Designing a minibinder against an HTH arsR-type protein

The target is an HTH arsR-type domain-containing protein from Thermoprotei.

Target sequence: MGRPADADQYVRVLRLLVNTLKDDVRVSLLVELATQGPCSLHSLSRRLGVGHRKVGRALKQLESLGVIRVHSITAGGGRKYKFYSVDEAVGSVLREALKSSHTPT

Starting binder sequence: MKITKKEAKELIKEMEDAVKSLSKKTAVKYAELFINLRKLLIDLAKKNPEDFSEDIKEAEKRIKKLEELIKEAKQ

Predicted complex (target, then binder):
């Protein structure tokens, strides 16, 4: 017998999204990650037309807010490759808002 | 834990502040997202036993202003 698992998480996630959406670059990054899936910094910079430095700063802000996750893969030769994804809980709410359409009765 | 009246008021204000912080181009591009987030907040507030009627009115007023912004930008 359990209560709904993430009711409090839903409110927390909504607040995190609102705080994220106060900056042009952060909005664009978060929506891109939620709709297109995990990306590298370079791909995000290219797709959004935003310089690497600004994208990197925004990604760090999004990570510190807990709205994205950073992944590292070590390739041959020891080089690390980073890519970024939206947090699962955050992505769920964001995609709901992106898909939401009000149908008049 | 349900959303409190204080949290609802703060989120409504923060959503409005967020739209004001964005460039007009970005605000128009994502205006439907902001409208839908406000609608989700309104739905959440309506499930709370506390009276949120004034907070809901304010959120609906801001939705109408966003809809007008979208209309103006598309002309």
């Amino acid at each position: 017998m359990g209560r709904p698992a993430d009711a409090d998480q839903y409110v927390r996630v909504l607040r995190l999204l609102v705080n994220t959406l106060k900056d042009d670059v952060r909005v664009s990054l978060l929506v891109e990650l939620a709709t297109q899936g995990p990306c590298s910094l370079h791909s995000l910079s290219r797709r959004l037309g935003v310089g690497h430095r600004k994208v990197g700063r925004a990604l760090k802000q999004l990570e510190s807010l807990g709205v994205i996750r950073v992944h590292s893969i070590t390739a041959g030769g020891g080089r690390k490759y980073k890519f970024y994804s939206v947090d699962e809980a955050v992505g769920s709410v964001l995609r709901e808002a992106l898909k939401s359409s009000h149908t008049p009765t | 834990m349900k959303i409190t009246k204080k949290e609802a008021k703060e989120l409504i204000k923060e959503m409005e502040d967020a739209v004001k912080s964005l460039s007009k181009k970005t605000a128009v591009k994502y205006a439907e997202l902001f409208i839908n987030l406000r609608k989700l907040l309104i739905d959440l507030a309506k499930k709370n036993p506390e009276d949120f009627s004034e907070d809901i009115k304010e959120a609906e007023k801001r939705i109408k202003k966003l809809e007008e912004l979208i209309k103006e930008a598309k002309q």

All structures and binding effects here are model predictions, and experiments might show something different.

Problem: The starting binder is our first template, the design to beat. What does mutating it with E7Y+L37W do?

Solution: Predicted affinity decreases. In the template, Glu7 grazes target Val11 and Arg15, and Leu37 rests against target Ala97. The variant cannot be placed reliably, so contacts cannot explain the loss.

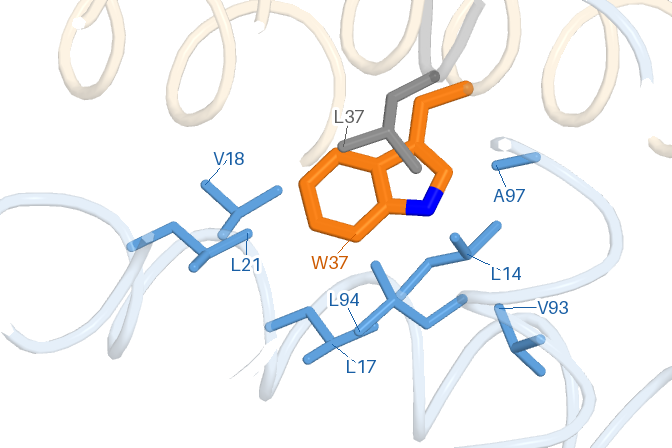
L37W near target Leu14, Leu17 and Ala97, with the old side chain gray, the new one orange and target residues blue. Dashes in these pictures mark polar contacts in a single prediction; a bond that most other predictions lack is treated as absent in the text.

Problem: How does A18F+L40E+L44F fare?

Solution: It ranks lower. Ala18 meets target Lys22, while Phe18 also reaches target Val18 and Leu21. Glu40 replaces a marginal leucine, hydrogen bonding to target Tyr10 and touching target Leu14, and Phe44 keeps target Val11. Binder Met1, however, loses its backbone hydrogen bond to target Asp8. Added contacts need not improve a design.

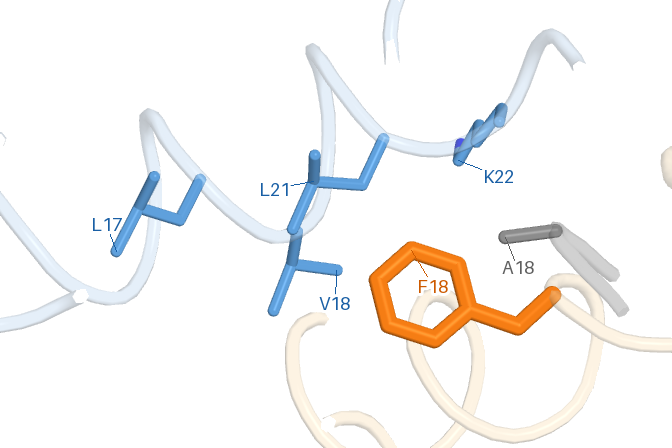
A18F beside target Val18, Leu21 and Lys22.

Problem: What follows from exchanging hydrophobic residues in M1I+L22M+L33I?

Solution: The combination is predicted to be harmful. Binder residue 1 leaves target Asp8 for Ala7 and Tyr10. Leu22 spans target Lys22, Asp23, Asp24 and Val27, but Met22 retains only the lysine. Ile33 keeps target Leu94 and Leu98 while losing Ala97. Shape may matter as much as hydrophobicity.

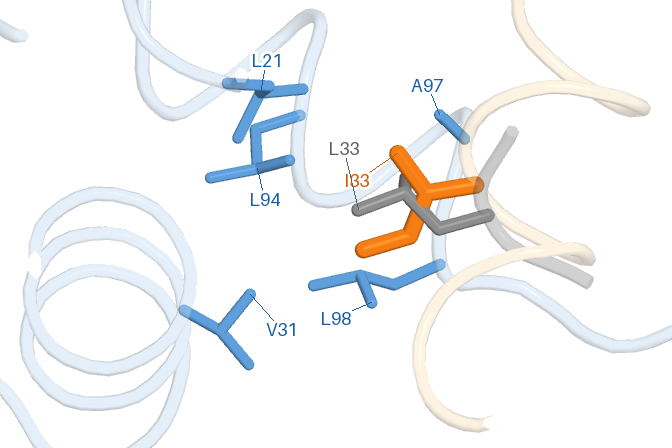
L33I near target Leu94, Ala97 and Leu98.

Problem: What about L22Q+S23K+N36T?

Solution: This is a large predicted loss, with no dependable bound structure. Besides replacing Leu22, it changes binder Ser23, which hydrogen bonds to target Asp24, and binder Asn36, which bonds to the backbone of target Ala97. Any of these could be responsible.

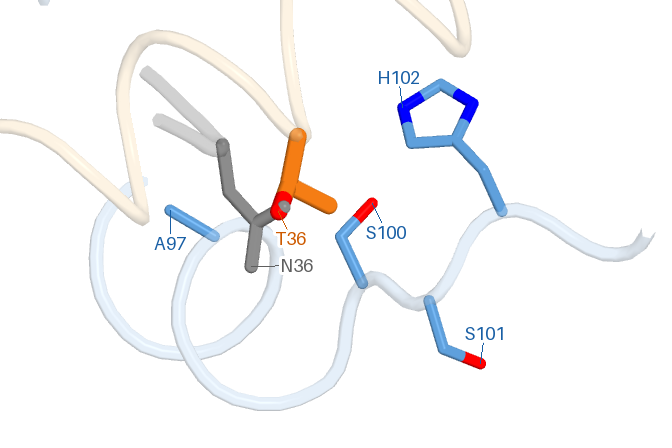
N36T overlaid on the template's pose, near target Ala97, Ser100 and Ser101.

Problem: How does the binder's second helix take L33H+L41E?

Solution: Predicted affinity decreases sharply, and the binder's placement is uncertain. In the template, Leu33 lies against target Leu94, Ala97 and Leu98, and Leu41 against target Leu14. Polar replacements probably suit these oily surfaces poorly.

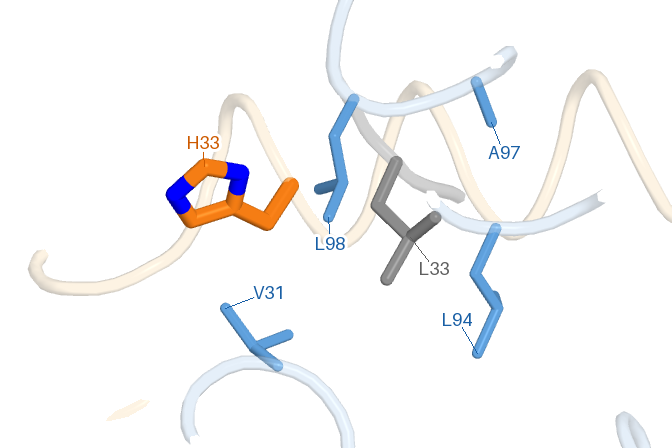
L33H beside target Val31, Leu94, Ala97 and Leu98.

Problem: What is the effect of S21N+P49E?

Solution: The pair is predicted to be harmless, ranking about level, and the template stays. Asn21 touches target Lys22 as serine did, and binder loop position 49 has no lasting contact either way. Binder Leu22 loses target Asp24 without evident cost.

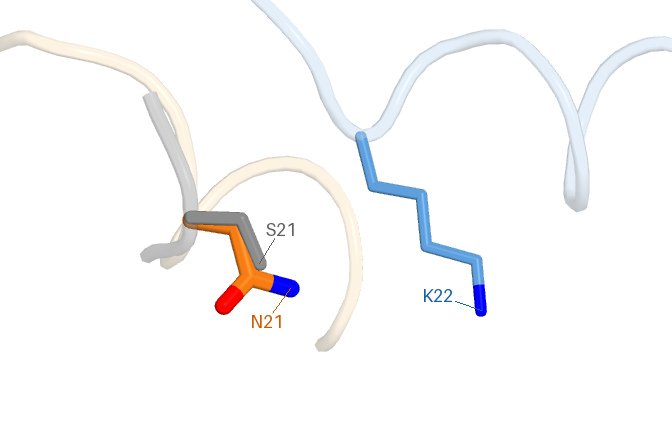
S21N next to target Lys22.

Problem: Where does L11A+Y30M rank?

Solution: It ranks far lower, and its docking is unresolved. The template's Leu11 leans on target Arg15, and its Tyr30 covers target Val27, Ser28 and Val31. Alanine may be too short for the first job, or flexible methionine a poor substitute for a ring.

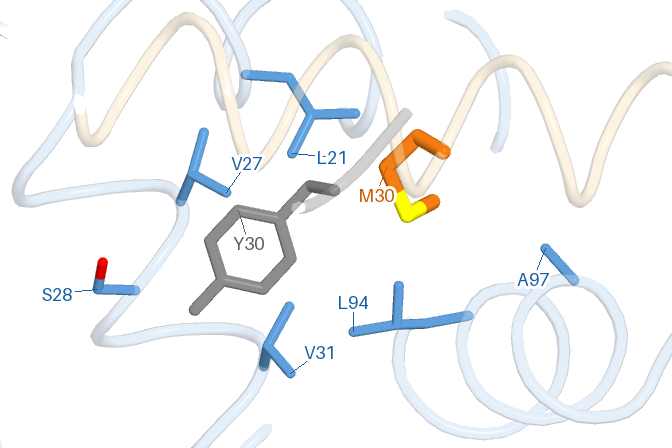
Y30M overlaid on the template's pose, near target Val27, Ser28 and Val31.

Problem: What happens with two arginines, E14R+L37R?

Solution: They are predicted to be very damaging, and no reliable complex emerges. Binder Glu14 only brushes target Val18, while Leu37 meets target Ala97 in hydrophobic surroundings. Burying a charge there would plausibly be costly.

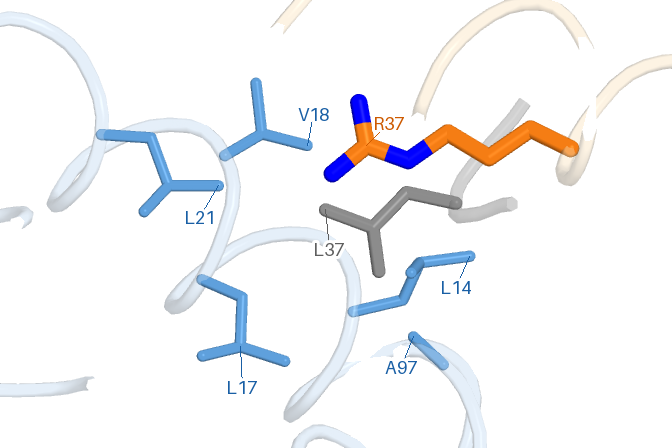
L37R overlaid on the template's pose, near target Leu14, Leu17, Leu21 and Ala97.

Problem: How does E7L+F34R+L40V compare with the template?

Solution: Predicted affinity decreases greatly, leaving the new contacts uncertain. Binder Glu7 and Leu40 are only lightly engaged, whereas Phe34 sits against target Leu21. Trading that ring for a charge is the likeliest cause, though the trial does not isolate it.

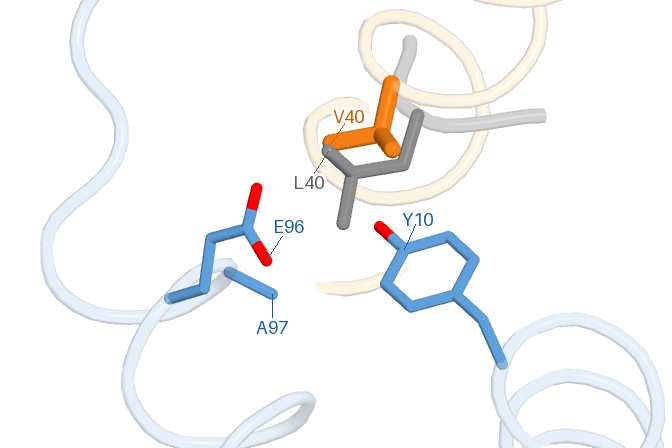
L40V overlaid on the template's pose, near target Tyr10, Glu96 and Ala97.

Problem: What do we expect from L11R+L22A?

Solution: A large predicted loss follows, without a trustworthy placement. Arg11 would bring positive charge near target Arg15, and Ala22 probably cannot match leucine's reach from target Lys22 to Val27.

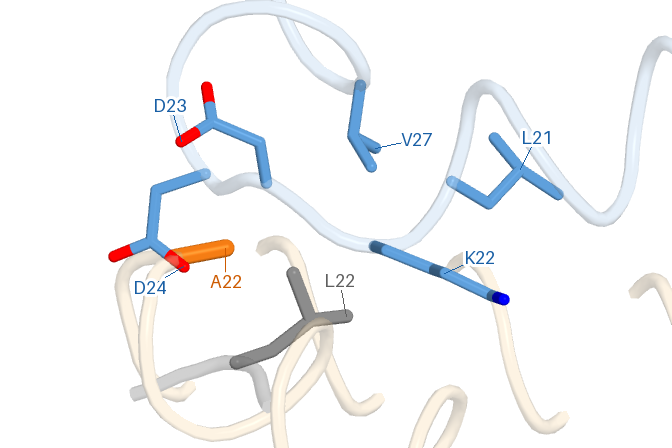
L22A overlaid on the template's pose, near target Lys22, Asp23, Asp24 and Val27.

Problem: What does E14G+L37F do?

Solution: Predicted affinity increases, and this becomes the template. Gly14, like glutamate, scarcely reaches target Val18. Where Leu37 meets only target Ala97, Phe37 adds target Leu14, Leu17, Leu21 and Leu94. Elsewhere, binder Met1 trades its bond to target Asp8 for contact with Ala7, Met15 gains target Leu17, and Leu22 loses target Asp24. Phenylalanine plausibly fills a hydrophobic hollow where tryptophan is too bulky and arginine too polar, although Gly14 may contribute.

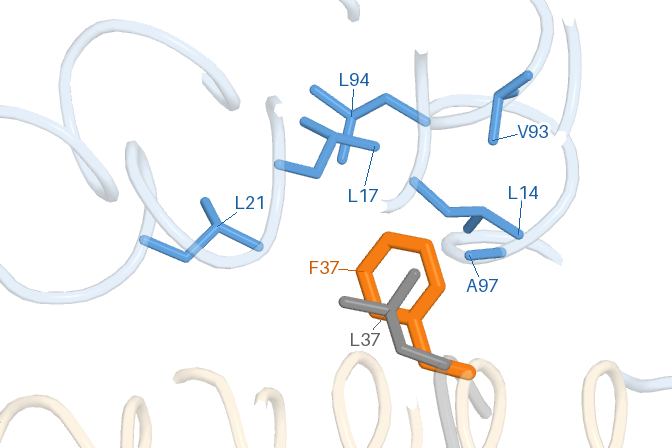
L37F among target Leu14, Leu17, Leu21, Leu94 and Ala97.

Problem: On this template, how does M15V+L22K fare?

Solution: It ranks much lower and cannot be positioned with confidence. Binder Met15 contacts target Leu17 and Val18, which a shorter valine may miss. Lysine at binder position 22 would put a charge where leucine meets target Val27, close to the target's own Lys22.

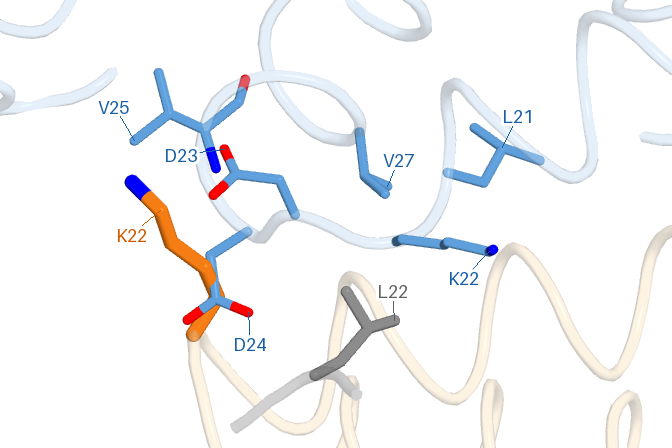
L22K overlaid on the template's pose, near target Lys22, Asp23 and Val27.

Problem: What comes of I3T+E10G+S21R?

Solution: The set is predicted to be strongly harmful. Thr3 retains little of isoleucine's contact with target Val11, Gly10 gives up glutamate's salt bridge to target Arg15, and Arg21 meets target Lys22 less than serine does. Binder Met15 and Leu22 also lose target Leu17 and Val27, respectively. New contacts with target Leu21 and Asp24 apparently do not compensate.

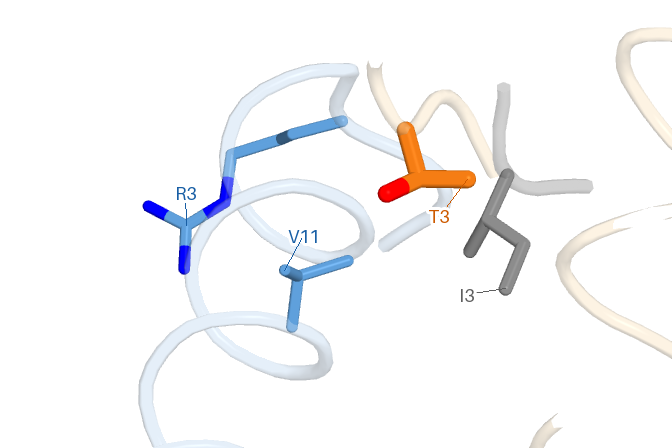
I3T near target Arg3 and Val11.

Problem: And M1F+Y30Q?

Solution: Predicted affinity decreases steeply, with no clear binding arrangement. The template's Met1 touches target Ala7 and Tyr10, and its Tyr30 covers target Val27, Ser28 and Val31. Both trials replacing Tyr30 rank far lower, suggesting that its ring matters, though each includes another mutation.

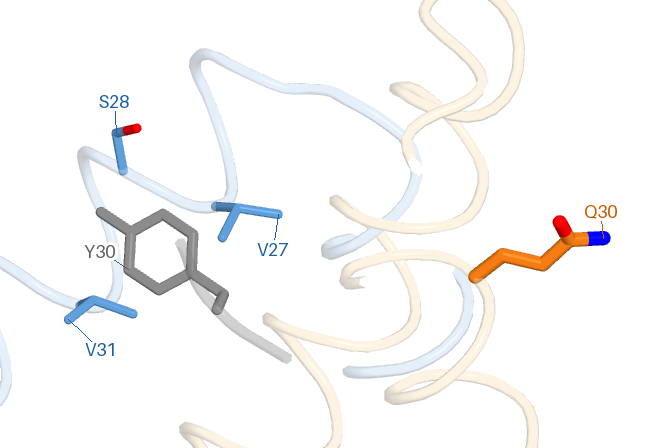
Y30Q overlaid on the template's pose, near target Val27, Ser28 and Val31.

Problem: How does R38Y+L40R change the prediction?

Solution: The pair is predicted to be advantageous and joins the template. Binder position 38 has no persistent target contact before or after. Arg40 preserves leucine's contact with target Tyr10 and adds a salt bridge to target Glu96. Charge pairing is a plausible reason, consistent with the lower-ranked glutamate and valine variants. Meanwhile, binder Ala18 shifts from target Lys22 to Leu21, Leu44 gains target Ala7, and Met15 loses target Leu17.

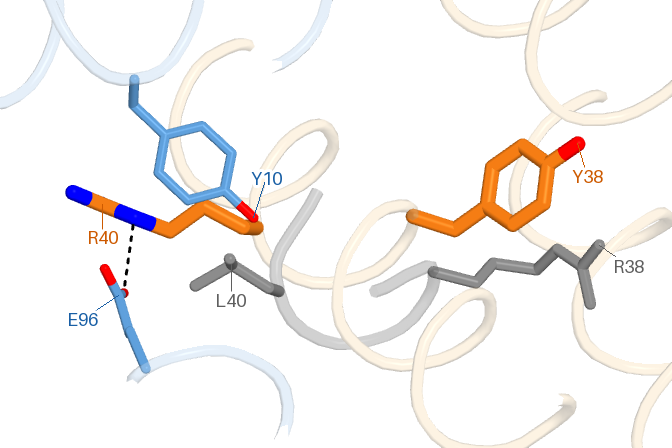
R38Y+L40R with target Tyr10 and Glu96.

Problem: What results from A18N+K29R+L44I?

Solution: This is a predicted gain, and the mutations are kept. Ala18 touches only target Leu21, while Asn18 also contacts target Val18 and hydrogen bonds to its backbone, as a phenylalanine side chain cannot. Ile44 extends leucine's contact with target Ala7 to Tyr10 and Val11. Binder position 29 remains unengaged. Binder Ser21 gains a hydrogen bond to the backbone of target Lys22, while Leu22 loses that lysine and Leu41 loses target Leu14. Either Asn18 or Ile44 could explain the gain.

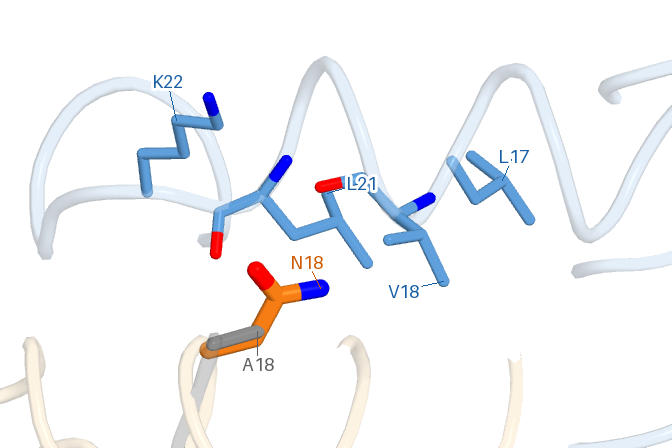
A18N beside target Val18, Leu21 and Lys22.

The best design carries E14G+A18N+K29R+L37F+R38Y+L40R+L44I and ranks far higher than the start, with a confidently predicted interface.

Final sequence: MKITKKEAKELIKGMEDNVKSLSKKTAVRYAELFINFYKRLIDIAKKNPEDFSEDIKEAEKRIKKLEELIKEAKQ

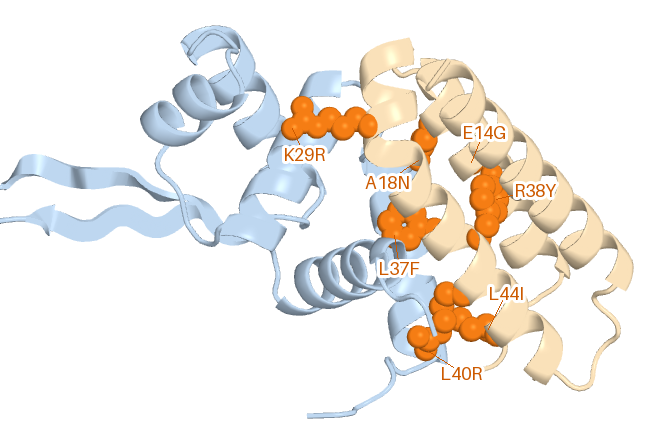
The whole final complex, with the target pale blue, the binder pale orange and side chains that differ from the start as orange spheres.

The predictions favor a hydrophobic center on the binder's second helix: Phe37 against target Leu14, Leu17 and Ala97, Phe34 against target Leu21, Leu33 against target Leu94 and Leu98, and Tyr30 over target Val27 and Val31. Binder Leu22 and Ile44 extend this surface toward target Val27 at one end and Ala7, Tyr10 and Val11 at the other.

Around it, they favor matched polar partners. Binder Glu10 and Arg40 pair with target Arg15 and Glu96, binder Ser23 and Thr26 hydrogen bond to target Asp24, and binder Asn18, Ser21 and Asn36 bond to the target's backbone.

They disfavor charged or polar side chains in place of the binder's Leu33, Phe34 or Phe37, tryptophan at 37, and the tried replacements for its Leu11, Leu22 and Tyr30. Because every trial combines mutations, each preference for a single position remains an inference.